Designing a minibinder for the strand edge of a bacterial thioesterase

An exposed beta strand poses a mixed chemical problem. Its backbone offers hydrogen bonds to a partner in the proper register, while its side chains point in alternate directions and create different surfaces on either side. In this target, a bacterial thioesterase superfamily protein, one side holds a phenylalanine among polar and charged neighbours, and the other adjoins a helix bearing glutamates. A 76-residue minibinder has to suit both. All structures and outcomes here come from prediction, with nothing measured.

Target sequence: MKNHITFVKVRYSETDQMGFVHHSNYAQYLEIARLEWLEQLGISYKWMEENGVMLPVYNLNTTFKKSALFDDCLKIETSLRNIPTVRIMFDYKVYNQNEELLTVASTELIFMNTKTGRPMRCPKYILEKL

Starting binder: GLTVKEVKQKLTSFMQEFLMEYATDELVVARYKLEVEKNGKIIGIEGRARAKNKKLIKKFKKEFSKVAKKIKKEYQ

Structure prediction before any mutation:
């Protein structure tokens, strides 16, 4: 739906002895991307938590097509799948600097009220920016 | 003049080239924001980088400003 682009440089610690990025690092890259997606809307995740809303990951899916390498500059396209309700769903495409598609992913997150410990609807301050 | 697609391509190239050339082995996150009116007119170009290395951030701001000015001239 609305695409957002984030750039992240791969670090040495994220790679194995062959220079390949270990797949576990993708959770961090995707988190960076969706936090930047909130930031470009003017919304800090830290502020959300301070105001009683957290957004834990419920489901993470990744399909690895080509390895990311040490020193790659990843281009992460993040899109909102649909208007959020209790859940917010993101789709991601990760490219290297040569426009090669490395990974396709999705995350499903649930809005949680930190005071009650129960799911809640997407806050109005997010919906108003969509 | 430049199209919105061509502007996005130029911004993407800058981001990746800058990070590959100047970023050291530390966490660096960058993004751009392009504000476009419904008629297709670009009204704003913003770039942001986040890193602990303040020298890198200062250089990013300087180089991005040059690229943004050049793009604004070309799309008019």

At the start, binder T12, M15, Q16 and L19 in the first helix gather around target F7, as does Y32 in the first strand. Binder A30 pairs with the backbone of F7, while binder R31 and R50 form salt bridges with target E36. Each candidate is made from the running best and compared with it.

The first candidate, T12→F in the binder's first helix, is predicted to be severely damaging. Threonine rests against target F7, but with phenylalanine the binder cannot be placed with confidence, so there are no new contacts to interpret. A bulky ring may simply not fit here. The starting design remains the running best.

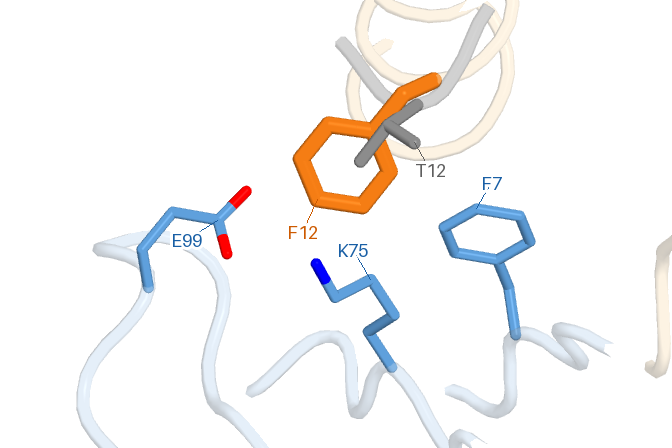
Binder T12→F near target F7, K75 and E99, with the old side chain in gray, the new one in orange and target residues in blue. The close-ups each come from a single predicted structure, whose polar contacts are dashed; the text goes by what most predictions agree on, which may be fewer bonds.

One turn along the helix, Q16→F is expected to enhance affinity. Glutamine touches target F7, C73 and Q97 and hydrogen-bonds to the C73 backbone. Phenylalanine gives up that bond but keeps those neighbours and extends to K75, N96 and E99, suggesting that a broad ring covers this patch more fully. A hydrogen bond with target K9 also passes from binder A23 to V28. F16 is carried forward.

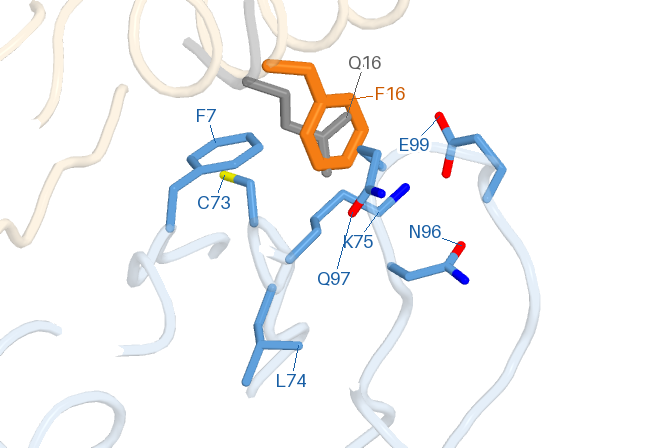
Binder Q16→F with target F7, C73, K75, N96, Q97 and E99.

With F16→K, the modelled interface deteriorates. Lysine still lies against target F7 and Q97, and adds a hydrogen bond to the Q97 backbone and a salt bridge to E99. However, it leaves C73, K75 and N96 behind. The new polar interactions apparently do not repay the lost coverage, and F16 stays.

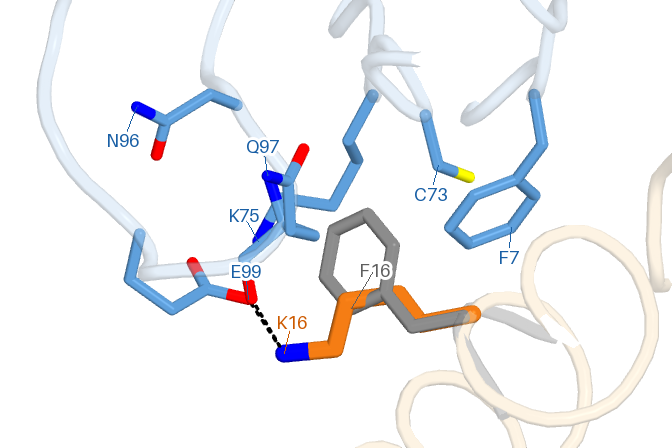
Binder F16→K with target F7, C73, K75, N96, Q97 and E99.

Combining V29→Y and R31→L in the binder's first strand is expected to reduce affinity. Tyrosine keeps valine's contacts with target I32 and E36, reaches V8 and hydrogen-bonds to E36. Leucine touches target H4 and E36 but lacks arginine's salt bridge to E36 and its reach to E39 and Q40. Putting hydrocarbon beside a carboxylate could be costly, though neither substitution can be blamed alone. Both are dropped.

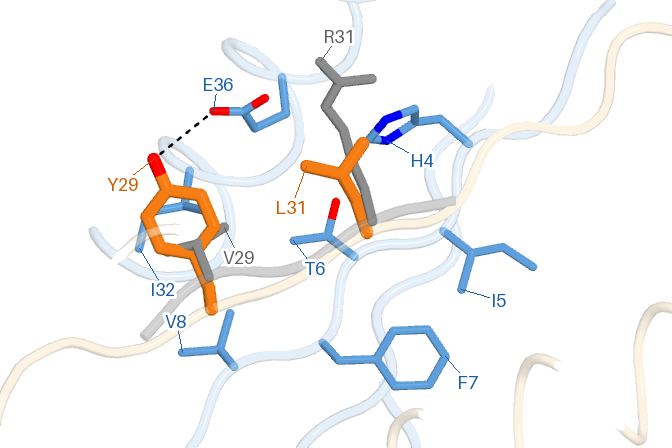
Binder V29→Y and R31→L with target H4, V8, I32 and E36.

The pair L19→M and R31→S is predicted to be advantageous. In the helix, methionine retains leucine's contacts with target F7 and C73 and adds V8. In the strand, serine trades arginine's salt bridge for hydrogen bonds to target E36 and Q40, and nestles against T6. Binder R48 gains a salt bridge to E36, perhaps using the space vacated, while binder V28 loses its backbone bond to target K9. The credit cannot be divided, and both substitutions enter the running best.

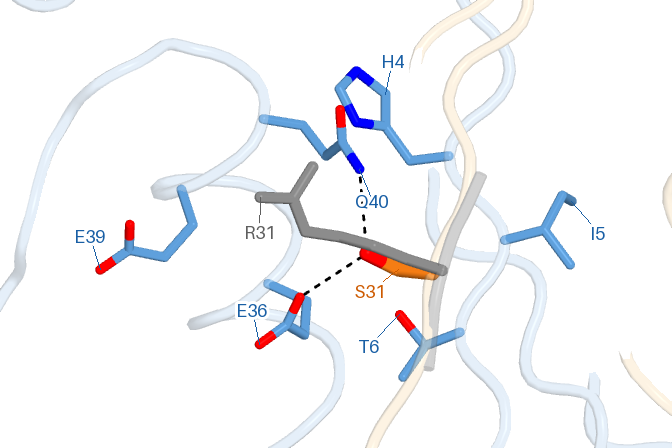
Binder R31→S with target H4, T6, E36, E39 and Q40.

In the binder's second strand, R48→Y with R50→L is predicted to be damaging. Both arginines form salt bridges with target E36, and R48 also pairs with E39. Tyrosine finds no stable partner, leucine only grazes E36, and binder S31 loses its hydrogen bond to that glutamate. The acidic helix seems to favor positive charge from at least one of these positions, and the arginines remain.

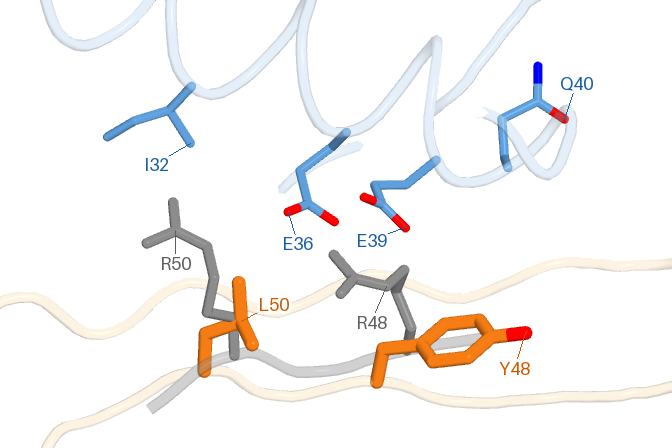
Binder R48→Y and R50→L with target I32, E36, E39 and Q40.

When F16→W is combined with L34→H, the modelled interface deteriorates sharply. Tryptophan covers the same target residues as phenylalanine and adds a hydrogen bond to E99, although binder T12 loses touch with target F7. In the first strand, L34 pairs with the backbone of target N3, whereas histidine makes no lasting contact. Frayed strand pairing is a plausible cause, but crowding by the larger ring could also contribute. Neither is kept.

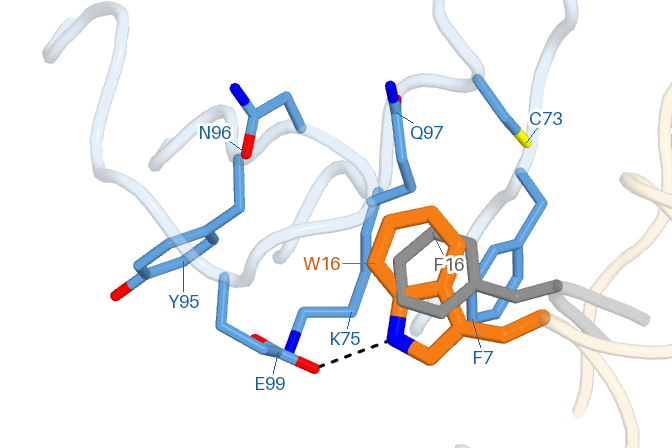
Binder F16→W with target F7, C73, K75, N96, Q97 and E99.

Farther along the first strand, V36→I is predicted to be tolerated, with no clear gain. Valine makes a backbone hydrogen bond with target M1, while the slightly larger isoleucine instead leans against target N3. The exchange appears to be about even, and the running best keeps valine.

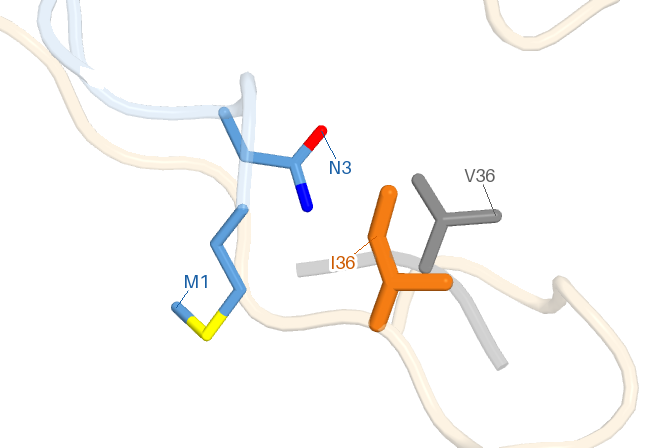
Binder V36→I with target M1 and N3.

Y32→F leaves the modelled interface about as good as before. Both residues pair with the backbone of target I5 and lie against I5 and F7, which suggests that the tyrosine hydroxyl is dispensable. Binder K8 picks up contact with target I5 and a salt bridge to E77, without evident benefit. Y32 stays.

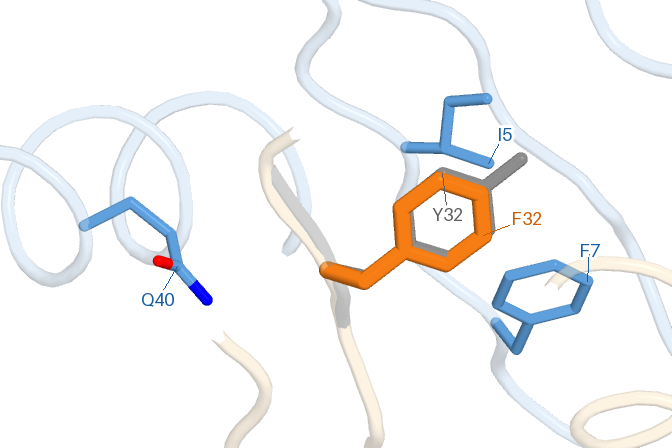
Binder Y32→F with target I5, F7 and Q40.

Shortening an acidic side chain with E35→D is expected to leave affinity essentially unchanged. Glutamate lies along target K2, while aspartate only brushes M1 and K2. That contact near the end of the strand probably contributes little. The running best retains E35.

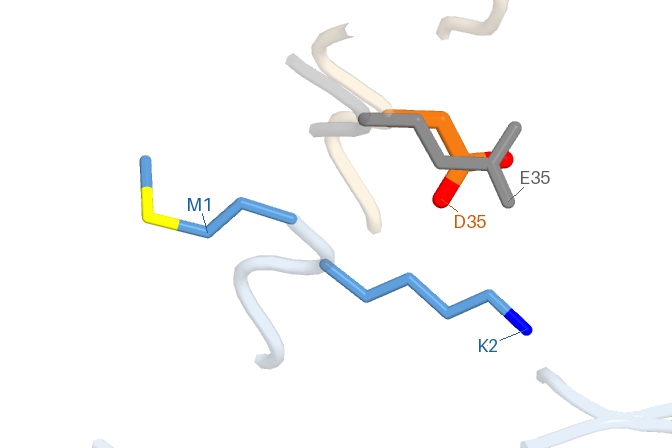
Binder E35→D with target M1 and K2.

A candidate carrying F16→M and A23→Y is expected to reduce affinity. Methionine holds on to target F7, C73, K75 and Q97 but misses N96 and E99. In the loop after the helix, tyrosine meets target F70 in place of alanine's contact with K9, and binder Y22 takes over the hydrogen bond to K9. Either the reduced coverage or the altered loop could be responsible, and both substitutions are set aside.

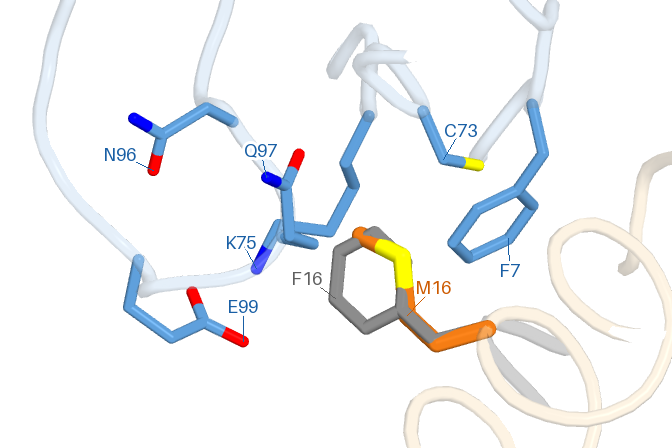
Binder F16→M with target F7, C73, K75, N96, Q97 and E99.

F16→I together with E26→R is predicted to be damaging. Of the target residues under the phenylalanine ring, the short, branched isoleucine reaches only F7 and Q97. Binder position 26, in the loop, hardly meets target R11 with either charge. Lost coverage at position 16 is therefore the likelier explanation, though the pair does not isolate it. The running best is unchanged.

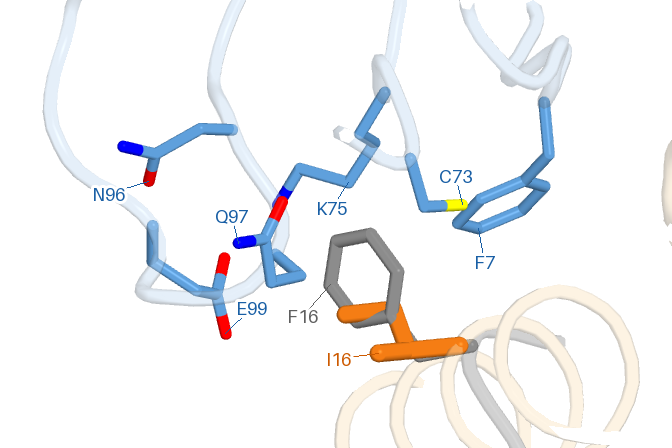
Binder F16→I with target F7, C73, K75, N96, Q97 and E99.

With S31→K alone, the modelled interface deteriorates. Lysine touches target H4 and forms a salt bridge with E36, but serine's hydrogen bond to Q40 and contact with T6 disappear. Binder R48 loses its own bridge to E36, and binder Y32 no longer rests against target I5. A long cation here may compete with R48 for the same partner. Serine stays.

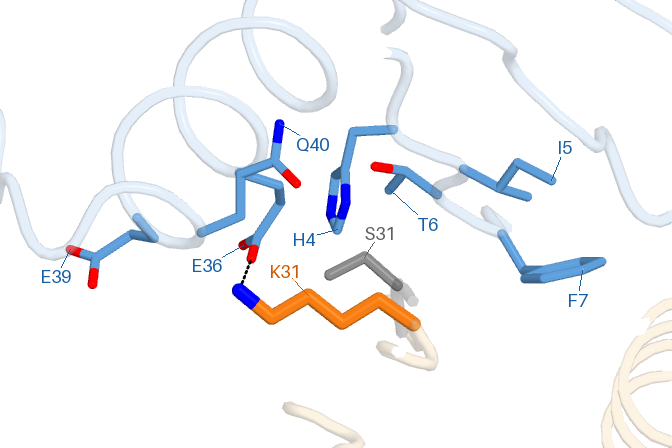
Binder S31→K with target H4, I5, T6, E36 and Q40.

Back in the helix, T12→D is predicted to be advantageous. Aspartate preserves threonine's contact with target F7 and adds a salt bridge to K75, which seems to outweigh the nearby negative charge of target E99. Elsewhere, the backbone of binder Y32 gains a hydrogen bond to target Q40, and binder D25 loses one to target Y12. Compared with phenylalanine, a compact acid appears far better suited to this charged rim. D12 joins the running best.

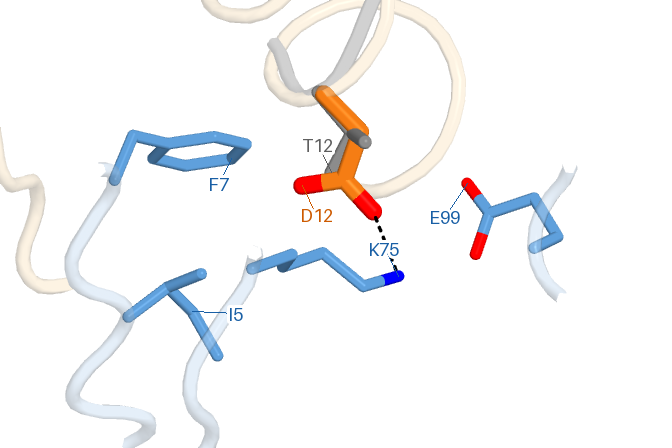
Binder T12→D with target I5, F7, K75 and E99.

S31→H is expected to reduce affinity greatly. Histidine still hydrogen-bonds to target E36, but it lies against H4 and gives up T6 and Q40. Next door, binder Y32 loses its backbone pairing and packing with target I5, along with its bond to Q40. The ring may be prying the strands apart, and new contacts from binder M19 and M20 do not appear to compensate. The candidate is discarded.

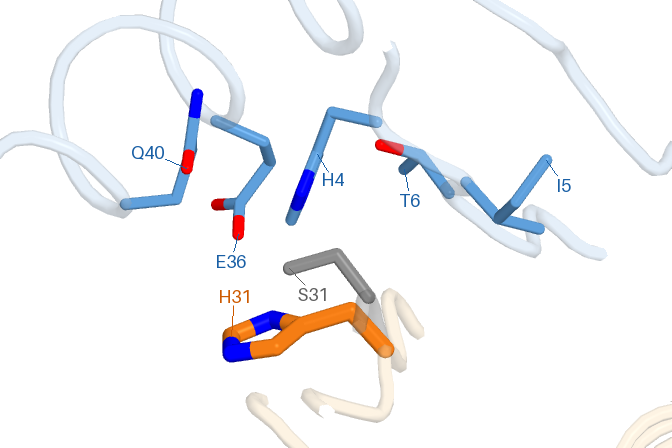
Binder S31→H with target H4, I5, T6, E36 and Q40.

At the adjacent position, A30→Y is predicted to be damaging. The backbone bond to target F7 survives, but the ring finds no contact of its own. Binder S31 stops packing against target T6 and E36, and binder A23 loses its hydrogen bond to target K9, although binder M19, L27 and V29 gain contacts. The cost is probably indirect, through a shift in how the strand sits. Alanine remains.

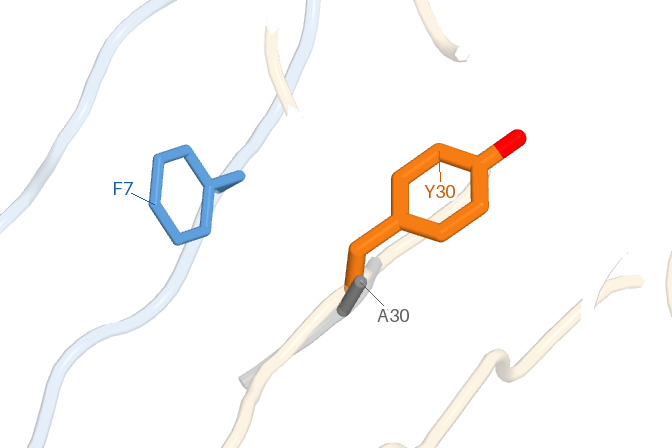
Binder A30→Y with target F7.

On substituting S31→Q, the modelled interface deteriorates markedly. Glutamine hydrogen-bonds to target H4 and E36, where serine bonds to E36 and Q40. Farther along the strand, hydrogen bonds vanish between binder K33 and target Q40, binder L34 and target N3, and binder V36 and target M1. As with lysine and histidine, a larger side chain seems to find partners at its neighbours' expense. S31 is retained.

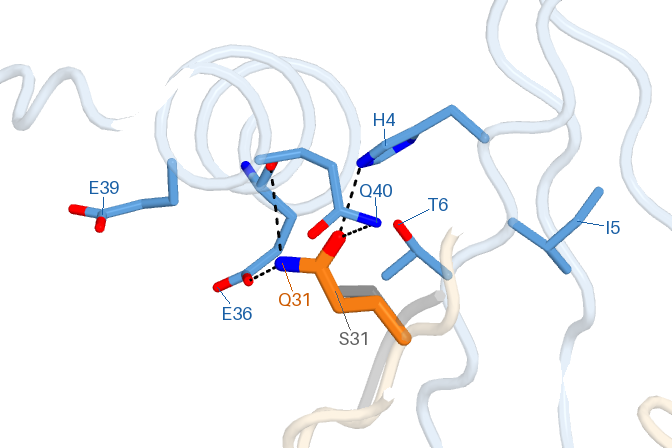
Binder S31→Q with target H4, T6, E36, E39 and Q40.

F16→R is predicted to be tolerated, roughly matching the running best. Arginine keeps target F7 and Q97, loses packing against C73, K75 and N96, and forms a salt bridge with E99 while sitting near the like charge of K75. Its flat guanidinium group may stand in for a ring better than lysine does. Binder D12 was absent from the lysine candidate, however, so the comparison is imperfect. F16 stays.

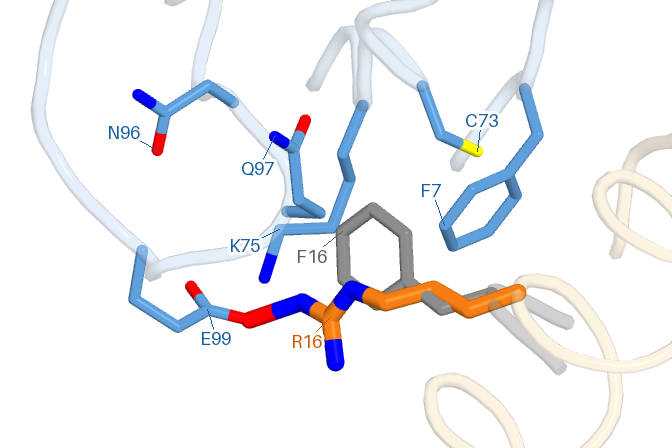
Binder F16→R with target F7, C73, K75, N96, Q97 and E99.

The best design overall carries T12→D, Q16→F, L19→M and R31→S. Its interface is modelled with confidence and is predicted to be far better than the starting one.

Final binder: GLTVKEVKQKLDSFMFEFMMEYATDELVVASYKLEVEKNGKIIGIEGRARAKNKKLIKKFKKEFSKVAKKIKKEYQ

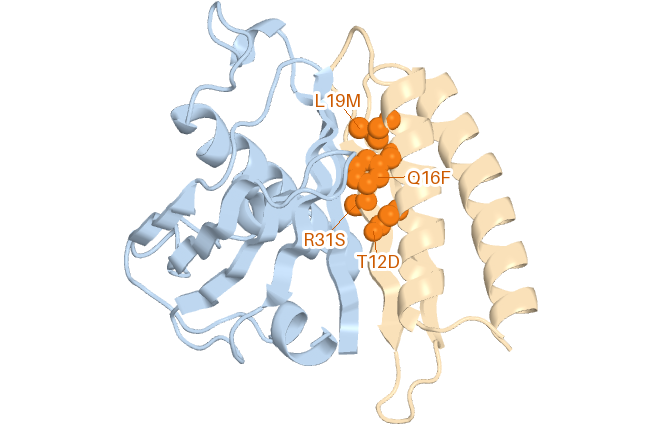
The final complex, with the target in pale blue, the binder in pale orange and side chains that differ from the start as orange spheres.

Against this target, the predictions favor a binder strand whose backbone pairs at positions 30, 32, 34 and 36 with target F7, I5, N3 and M1. Alanine is preferred to tyrosine at 30, and either tyrosine or phenylalanine serves at 32, while 35 and 36 accept conservative changes. Position 31 favors a small hydrogen-bonding serine, leaving binder arginines 48 and 50 to meet the charges of target E36 and E39.

On the other face, the predictions favor surrounding target F7 with methionines at binder positions 15 and 19, a compact acid at 12 that reaches target K75, and a broad, flat group at 16. Phenylalanine fills that role, and arginine does about as well alongside D12. They argue against a bulky ring at 12, glutamine or lysine at 16, enlarging serine 31, and removing both second-strand arginines. Above all, they disfavor new side-chain contacts that come at the cost of pairing along the middle of the strand.